# Fitting a minibinder to a fungal FMN reductase

How does a small protein grip a surface that mixes modest nonpolar patches with charged side chains and exposed backbone? Nonpolar groups need a close fit, while polar groups need new partners to replace any water they lose. A site made of helix and loops on the NADPH-dependent FMN reductase from Coccidioides posed both problems for a 71-residue minibinder.

Target sequence: MVSIPKTVALVIGSTRVPRVGSRVASLLLDNLRPKAEKSNIKLATVDIAEFKLPVFDENVIPATVPAKASFAHDHTKAWSSEMEKYDGYIVLSPEYNFGPPGGLKNAIDYLYNEIKGKPVLIVTYGAKGGIFASEMLDKIFSGMGLQVCATRPSLPFQGPDIASAMSEGILADATRQAWDQGRMTEIFKGFTELEQALKANSA

Starting binder: GLDVNKLTKEEQKEAVKVFFRMHGQADEEMFEEIDGGNDEMLAELMEGLRRMSEKSKSRLMKALEFALANS

This is the structural model for those sequences.
Amino acid sequence: MVSIPKTVALVIGSTRVPRVGSRVASLLLDNLRPKAEKSNIKLATVDIAEFKLPVFDENVIPATVPAKASFAHDHTKAWSSEMEKYDGYIVLSPEYNFGPPGGLKNAIDYLYNEIKGKPVLIVTYGAKGGIFASEMLDKIFSGMGLQVCATRPSLPFQGPDIASAMSEGILADATRQAWDQGRMTEIFKGFTELEQALKANSA
Amino acid sequence: GLDVNKLTKEEQKEAVKVFFRMHGQADEEMFEEIDGGNDEMLAELMEGLRRMSEKSKSRLMKALEFALANS
């Protein structure tokens, strides 16, 4: 029997329609799969939009689940079970009004013990690369006890490409090429930090 | 009606602000740079607006007309 690979979820943090987030996720997966395979890591995609989470509606404190309480709603159970499956996360987030999208924060509100102690790589994108969303997510995940990777890559759209990304969900070729040429080194550095944290947790 | 290709410079500045507000991406520092005469930034953003689909451009022009009428 070969060793069971570690699993990492690439979490698509946007829920609006149209959105560019799935295109950015595909670009990241295409670039990261060879490196993940060398490290015996399986990458999966988790799209929070598919879970159709209402604004947080549990009557229990998530930190007490499962030891002292149980979630009541099927949407929570599905979301909690999905996130618990992974050894680590890449959270991919746009920036809305200087922070992460409300839908992503809401999805995080449902969790605690499922993700506590696990490593997370924060990747943000937007007109200015989502740097403020990155800072806020770092504070949130660190406060919840995740191991946040020190490298937090930011992916700024090229100026002429912003409108089609926002209005039509298009990742234009000029932006894609600029990221391939100038941003993938930081992505790989962050992923190496994630790999190292996963290995340390196994020990 | 307004035509994204025929806007005055002041209308272009407003169009950019309306677009970013419509998409939940308002950024007052960026708007101040545009108002302060960062013409390279304005030109890049306007190029993006002109490249949108006809449906998206029409929606933006309707929103711009409303904003200018209420200014």
């Amino acid at each position: 029997m070969v060793s069971i690979p570690k699993t990492v979820a690439l979490v698509i943090g946007s829920t609006r329609v149209p959105r560019v987030g799935s295109r950015v996720a595909s670009l990241l997966l295409d670039n990261l799969r060879p490196k993940a395979e060398k490290s015996n890591i399986k990458l999966a995609t988790v799209d929070i939009a598919e879970f159709k989470l209402p604004v947080f509606d549990e009557n229990v404190i998530p930190a007490t689940v499962p030891a002292k309480a149980s979630f009541a709603h099927d949407h929570t159970k599905a979301w909690s079970s999905e996130m618990e499956k992974y050894d680590g996360y890449i959270v991919l987030s746009p920036e809305y009004n200087f922070g992460p999208p409300g839908g992503l924060k809401n999805a995080i509100d449902y969790l605690y013990n499922e993700i506590k102690g696990k490593p997370v790589l924060i990747v943000t994108y937007g007109a200015k690369g989502g740097i403020f969303a990155s800072e806020m997510l770092d504070k949130i995940f660190s406060g919840m006890g995740l191991q946040v990777c020190a490298t937090r890559p930011s992916l700024p759209f090229q100026g002429p490409d912003i409108a089609s990304a926002m209005s039509e969900g298009i990742l234009a070729d000029a932006t894609r090429q600029a990221w391939d040429q100038g941003r993938m080194t930081e992505i790989f550095k962050g992923f190496t930090e994630l790999e190292q944290a996963l290995k340390a947790n196994s020990a | 009606g307004l035509d994204v290709n025929k806007l005055t410079k002041e209308e272009q500045k407003e169009a950019v602000k309306v677009f970013f507000r419509m998409h939940g991406q308002a950024d007052e520092e960026m708007f101040e740079e545009i108002d302060g005469g960062n013409d390279e930034m304005l030109a890049e953003l306007m190029e993006g607006l002109r490249r949108m689909s006809e449906k998206s451009k029409s929606r933006l022009m309707k929103a711009l007309e409303f904003a200018l009428a209420n200014s």

Every structure and binding outcome described here was predicted by computer, and none was measured. Each round made replacements in the best design so far, called the reference, beginning with the starting binder.

## Round 1: Gly24 to Gln

Replacing Gly24, in a binder loop, with Gln was predicted to strengthen binding. The glycine had only grazed the target's Tyr96 and Asn97, whereas the glutamine formed a backbone-to-backbone hydrogen bond with Asn97. Since that bond did not involve the side chain, the benefit may have come from restraining a flexible loop in a suitable shape. This design became the reference.

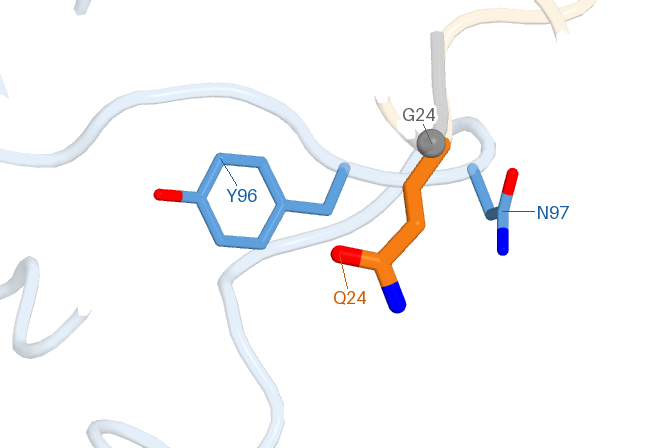
Gly24 to Gln beside the target's Tyr96 and Asn97, with the old residue in gray, the new side chain in orange and target residues in blue. Here and below, any dashes link polar atoms that lie close in one sampled model; the description keeps to bonds found in a majority of the models.

## Round 2: His23 to Tyr, Gln24 to Gly and Gln25 to Tyr

With His23 changed to Tyr, Gln24 to Gly and Gln25 to Tyr, predicted binding was reduced. In the binder's first helix, Tyr23 lay against the target's Met166 and Ser167 as histidine had, although the binder's Phe19 lost contact with Ser167. In the loop, Gly24 gave up the bond to the target's Asn97. Tyr25 rested on the target's Glu95 and Met166 but lacked glutamine's hydrogen bond to the Glu95 backbone.

The missing loop bonds were a plausible cause, though the three effects could not be separated. The reference stayed as it was.

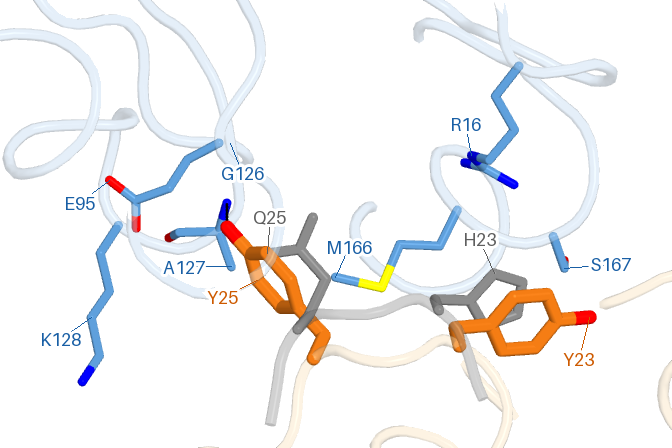
Gln25 to Tyr and His23 to Tyr, with target residues including Arg16, Glu95, Met166 and Ser167.

## Round 3: Met52 to Phe

Changing the binder's loop residue Met52 to Phe was predicted to be severely damaging, and it was not kept. Methionine had rested against the target's Ala163, but with phenylalanine the binder could not be placed reliably. A rigid ring may not fit where a flexible chain did, though there was no dependable structure to confirm this.

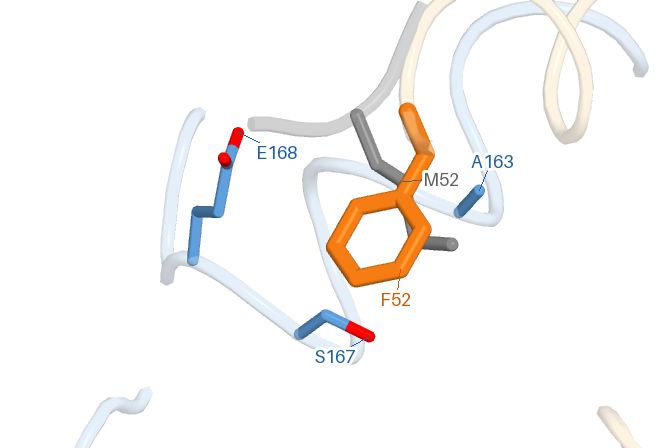
Met52 to Phe near the target's Ala163, Ser167 and Glu168.

## Round 4: Gln24 to Asn

Shortening Gln24 to Asn left predicted binding essentially unchanged. The binder loop kept its backbone hydrogen bond to the target's Asn97 and added some packing against that residue. This fitted the idea that backbone shape mattered more here than side-chain length. The reference retained Gln24.

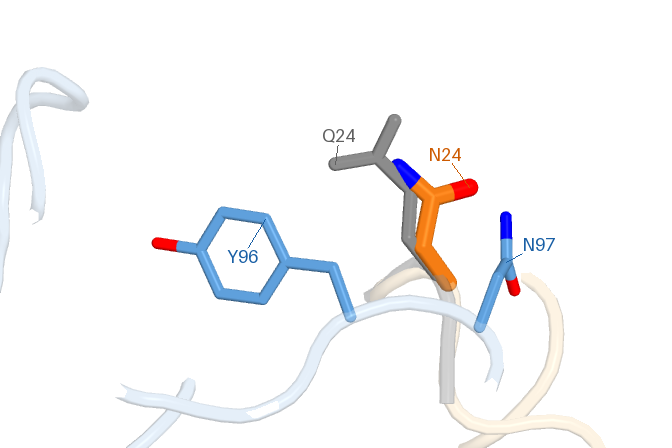
Gln24 to Asn alongside the target's Tyr96 and Asn97.

## Round 5: Met52 to Ile

The design carrying Met52 to Ile was expected to be a weaker binder. Isoleucine kept the contact with the target's Ala163 and also reached Ser164 and Glu168, but the binder's neighboring Ser53 lost its hydrogen bonds to Glu168. Isoleucine branches close to the backbone and, like phenylalanine, may have been harder for this loop to accommodate than slender methionine. Met52 stayed.

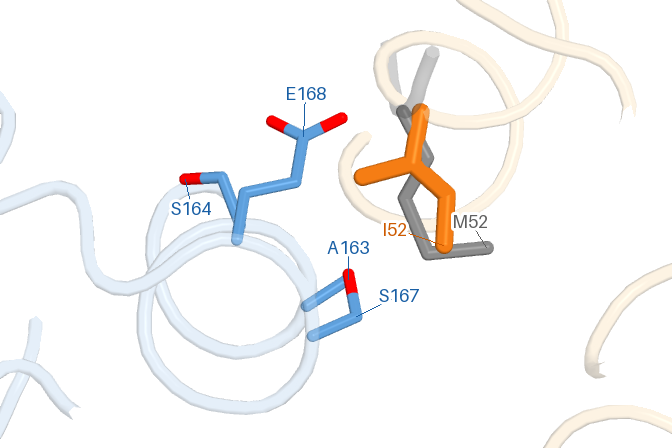
Met52 to Ile among the target's Ala163, Ser164, Ser167 and Glu168.

## Round 6: Glu47 to Asn

Glu47 to Asn, in the binder's third helix, scored below the reference and was dropped. Glutamate had leaned on the target's Pro160, which the shorter asparagine hardly reached. Even a charged residue can pack through its methylene groups, so lost reach was a likely explanation. Asparagine is also less suited to helices.

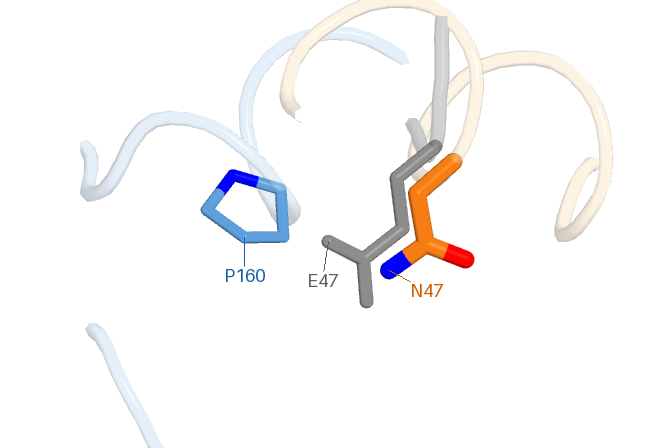
Glu47 to Asn next to the target's Pro160.

## Round 7: Glu47 to Phe

Replacing Glu47 with Phe was predicted to be tolerated, with no clear gain. The ring took over the packing against the target's Pro160, while elsewhere the binder's Phe20 lost contact with the target's Met166. Position 47 apparently did not need a negative charge, provided it reached the proline. The reference kept Glu47.

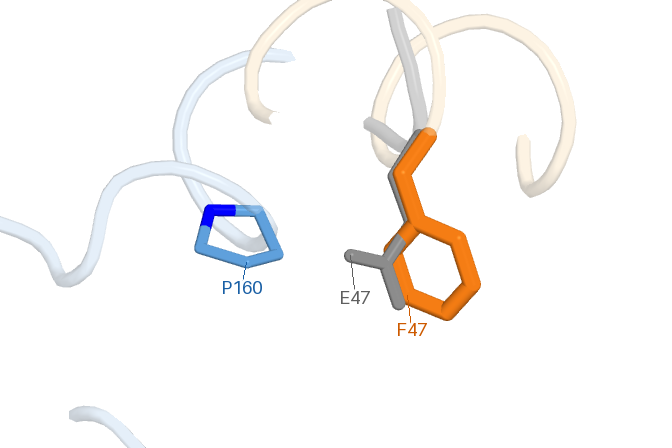
Glu47 to Phe with the target's Pro160.

## Round 8: His23 to Tyr

On its own, His23 to Tyr improved predicted binding. Both rings sat against the target's Met166 and Ser167, so the local contacts did not explain the gain. Elsewhere, the binder's Gln24 picked up contact with the target's Tyr96, and the binder's Arg51 met the target's Pro160 and hydrogen-bonded to its backbone. The binder's Phe20 lost contact with Met166.

The larger ring may have subtly reseated the binder. Tyr23 was carried forward, and its result pointed to the loop replacements as the likely trouble in round 2.

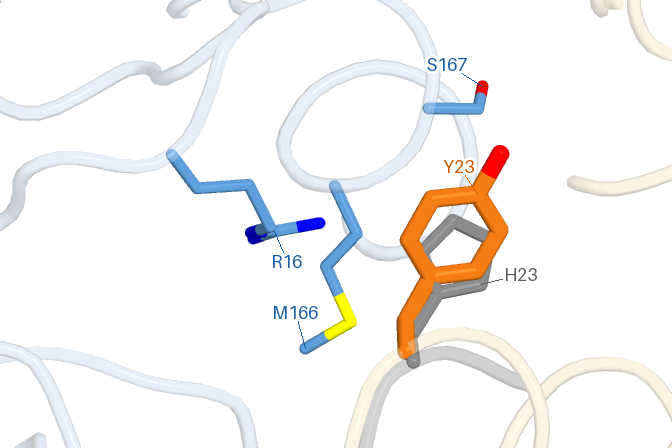
His23 to Tyr near the target's Arg16, Met166 and Ser167.

## Round 9: Glu44 to Pro, Ser53 to Asn and Phe66 to Tyr

The combination of Glu44 to Pro, Ser53 to Asn and Phe66 to Tyr was predicted to be advantageous. In the binder's third helix, Pro44 lay against the target's Gly159 and Pro160, as glutamate had. Loop residue Asn53 preserved serine's hydrogen bonds to the target's Glu168 and added packing, although the binder's Ser56 lost its own bond to Glu168. Position 66, in the fourth helix, made no lasting target contact with either ring.

Proline's rigidity or asparagine's closer fit could have helped, but no replacement was tested alone. All three entered the reference.

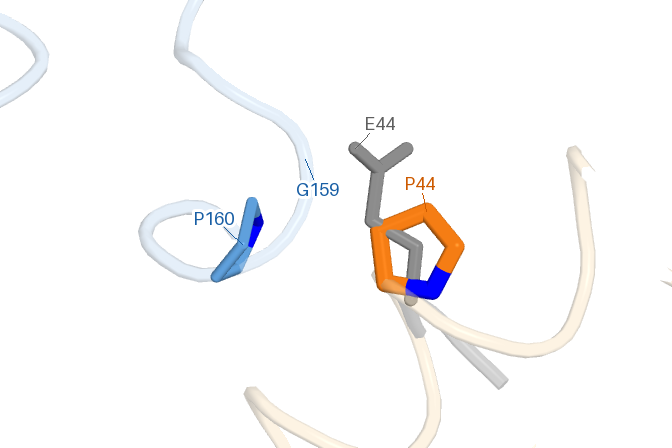
Glu44 to Pro beside the target's Gly159 and Pro160.

## Round 10: Tyr23 to His

Returning Tyr23 to His was predicted to weaken binding. In the current reference, Tyr23 made a hydrogen bond from its backbone to the target's Arg16. Histidine lost this while still touching the target's Met166 and Ser167, and a restored bond between the binder's Ser56 and the target's Glu168 did not compensate. Tyrosine, which perhaps positioned the end of the first helix better, was retained.

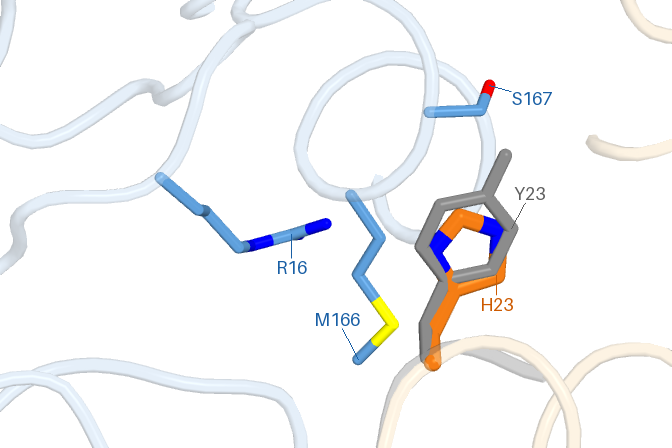
Tyr23 to His with the target's Arg16, Met166 and Ser167.

## Round 11: Glu47 to Gln

Glu47 to Gln scored about level with the reference and was not adopted. Glutamine maintained the packing on the target's Pro160. The binder's Arg51 lost the salt bridge it had by then formed with the target's Asp161, and the binder's Asn53 lost a hydrogen bond to the target's Glu168, at no evident net cost. With Glu, Gln and Phe all outperforming Asn, reach again seemed more important than charge.

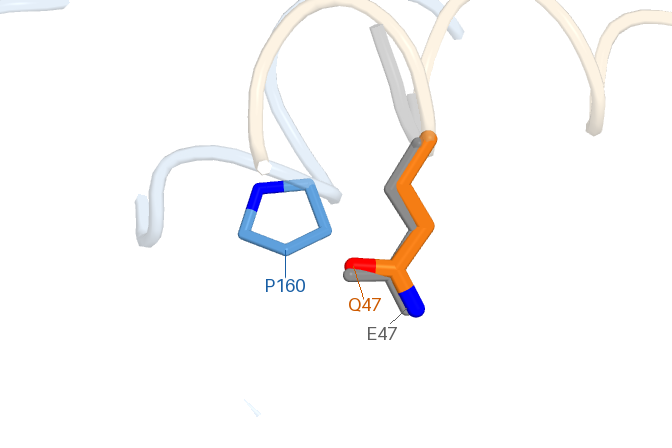
Glu47 to Gln next to the target's Pro160.

## Round 12: Ala26 to Glu, Leu45 to Trp and Asn53 to His

A design combining Ala26 to Glu, Leu45 to Trp and Asn53 to His was expected to be a far weaker binder and was discarded. Beforehand, loop residue Ala26 had brushed the target's Asn97 and Phe98, Leu45 in the third helix had skimmed the target's Gly159 and Ile162, and Asn53 had bonded to the target's Glu168. No trustworthy bound arrangement emerged afterward. All three side chains grew, so crowding was possible, but no single culprit could be identified.

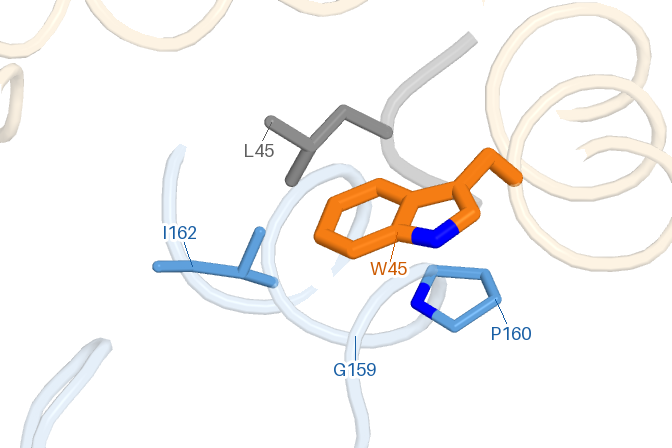
Leu45 to Trp near the target's Gly159, Pro160 and Ile162.

## Round 13: Gly48 to Glu, Arg51 to Val and Met52 to Asn

Predicted binding was sharply reduced when Gly48 went to Glu, Arg51 to Val and Met52 to Asn. The modelled complex was too uncertain to interpret, but the old contacts suggested hazards. Gly48, in the third helix, had lightly touched the target's Pro160 and Ala163, perhaps leaving little room for a side chain. Valine could not reproduce Arg51's salt bridge to the target's Asp161, and asparagine offered Ala163 a shorter, more polar partner than methionine. Any of these could have contributed, and none was kept.

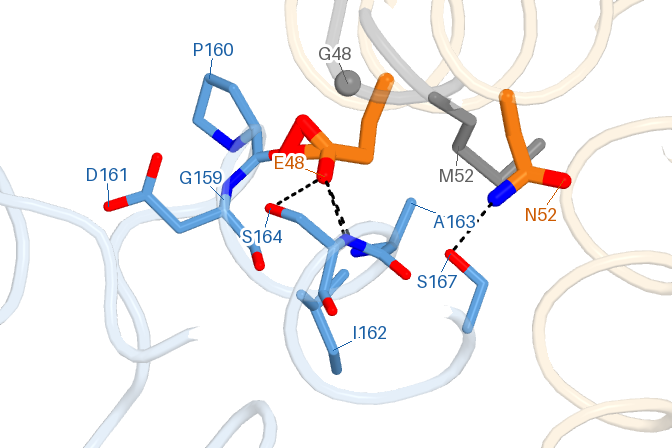
Gly48 to Glu and Met52 to Asn, with target residues including Pro160, Asp161 and Ala163.

## Round 14: Phe19 to Tyr

Phe19 to Tyr, in the binder's first helix, scored far below the reference. Phenylalanine had nestled against the target's Ala163, Met166 and Ser167. Tyrosine still packed against Ala163 and Met166, and it hydrogen-bonded to Ser167 and the Ala163 backbone. The binder's Tyr23 also gained a bond to Ser167, and its Gln24 gained packing on the target's Asn97.

These added contacts did not explain the loss. One possibility is that burying the hydroxyl cost more in lost hydration or strain than its bonds repaid. Phe19 stayed.

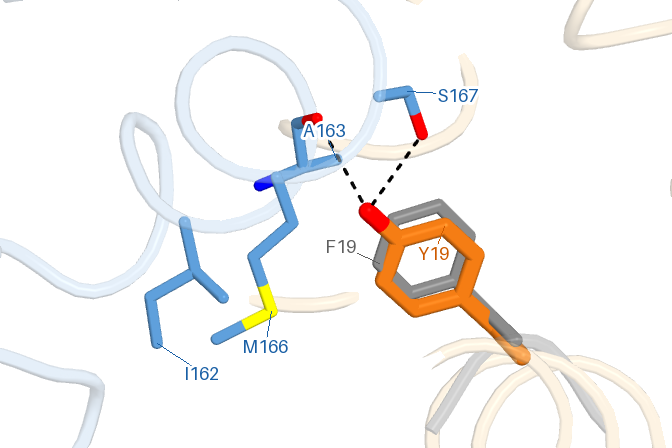
Phe19 to Tyr among the target's Ile162, Ala163, Met166 and Ser167.

## Round 15: Leu45 to Lys

Replacing Leu45 with Lys was predicted to weaken binding greatly, so the reference was unchanged. Leucine had made only glancing contact with the target's Gly159 and Ile162. Lysine made no consistent contact, and the binder's Phe19 lost its packing on the target's Ser167. So large an effect suggested that leucine supported the binder's own fold, or occupied a nonpolar space unsuited to a charge.

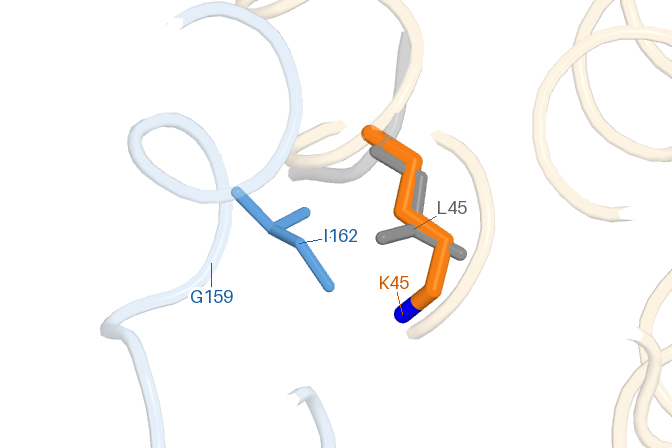
Leu45 to Lys beside the target's Gly159 and Ile162.

## The best design

The reference established in round 9 was the best overall and was expected to be a much stronger binder than the starting design. It carried Gly24 to Gln, His23 to Tyr, Glu44 to Pro, Ser53 to Asn and Phe66 to Tyr.

Final binder: GLDVNKLTKEEQKEAVKVFFRMYQQADEEMFEEIDGGNDEMLAPLMEGLRRMNEKSKSRLMKALEYALANS

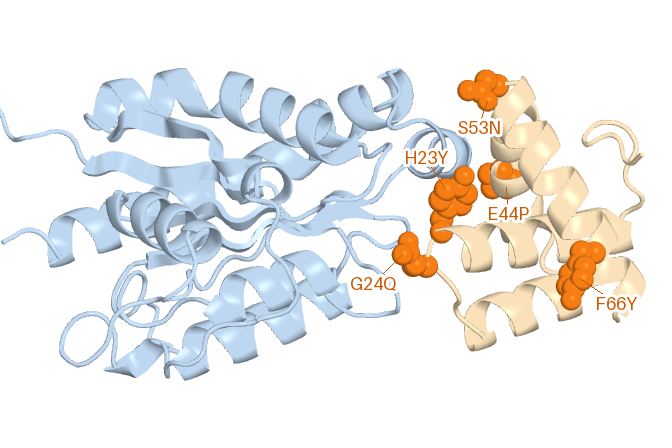
The whole final complex, with the target in pale blue, the binder in pale orange and the side chains that differ from the start as orange spheres.

## What this target wants from a binder

The predictions favored aromatic side chains over the target's Ile162, Ala163, Met166 and Ser167, supplied by the binder's Phe19, Phe20 and Tyr23. The choice of ring mattered: Phe was strongly preferred to Tyr at 19, and Tyr to His at 23. In the following loop, Gln or Asn at 24 supported backbone pairing with the target's Asn97. Gln25 bonded to the backbone of the target's Glu95, and Asp27 paired with the target's Lys128, although neither position was varied alone.

Around the target's Pro160, the predictions favored a side chain with enough reach at binder position 47, whether Glu, Gln or Phe. Flexible Met52 suited the target's Ala163. The best design also placed Pro44 against the target's Gly159 and Pro160, Arg51 against its Asp161 and Asn53 against its Glu168, but their individual worth remained unresolved.

The predictions argued against glycine at binder position 24, short Asn at 47, Phe or Ile at 52, an added hydroxyl at 19 and lysine in place of Leu45. More hydrogen bonds did not guarantee better predicted binding, and a residue that scarcely met the target was not necessarily safe to replace.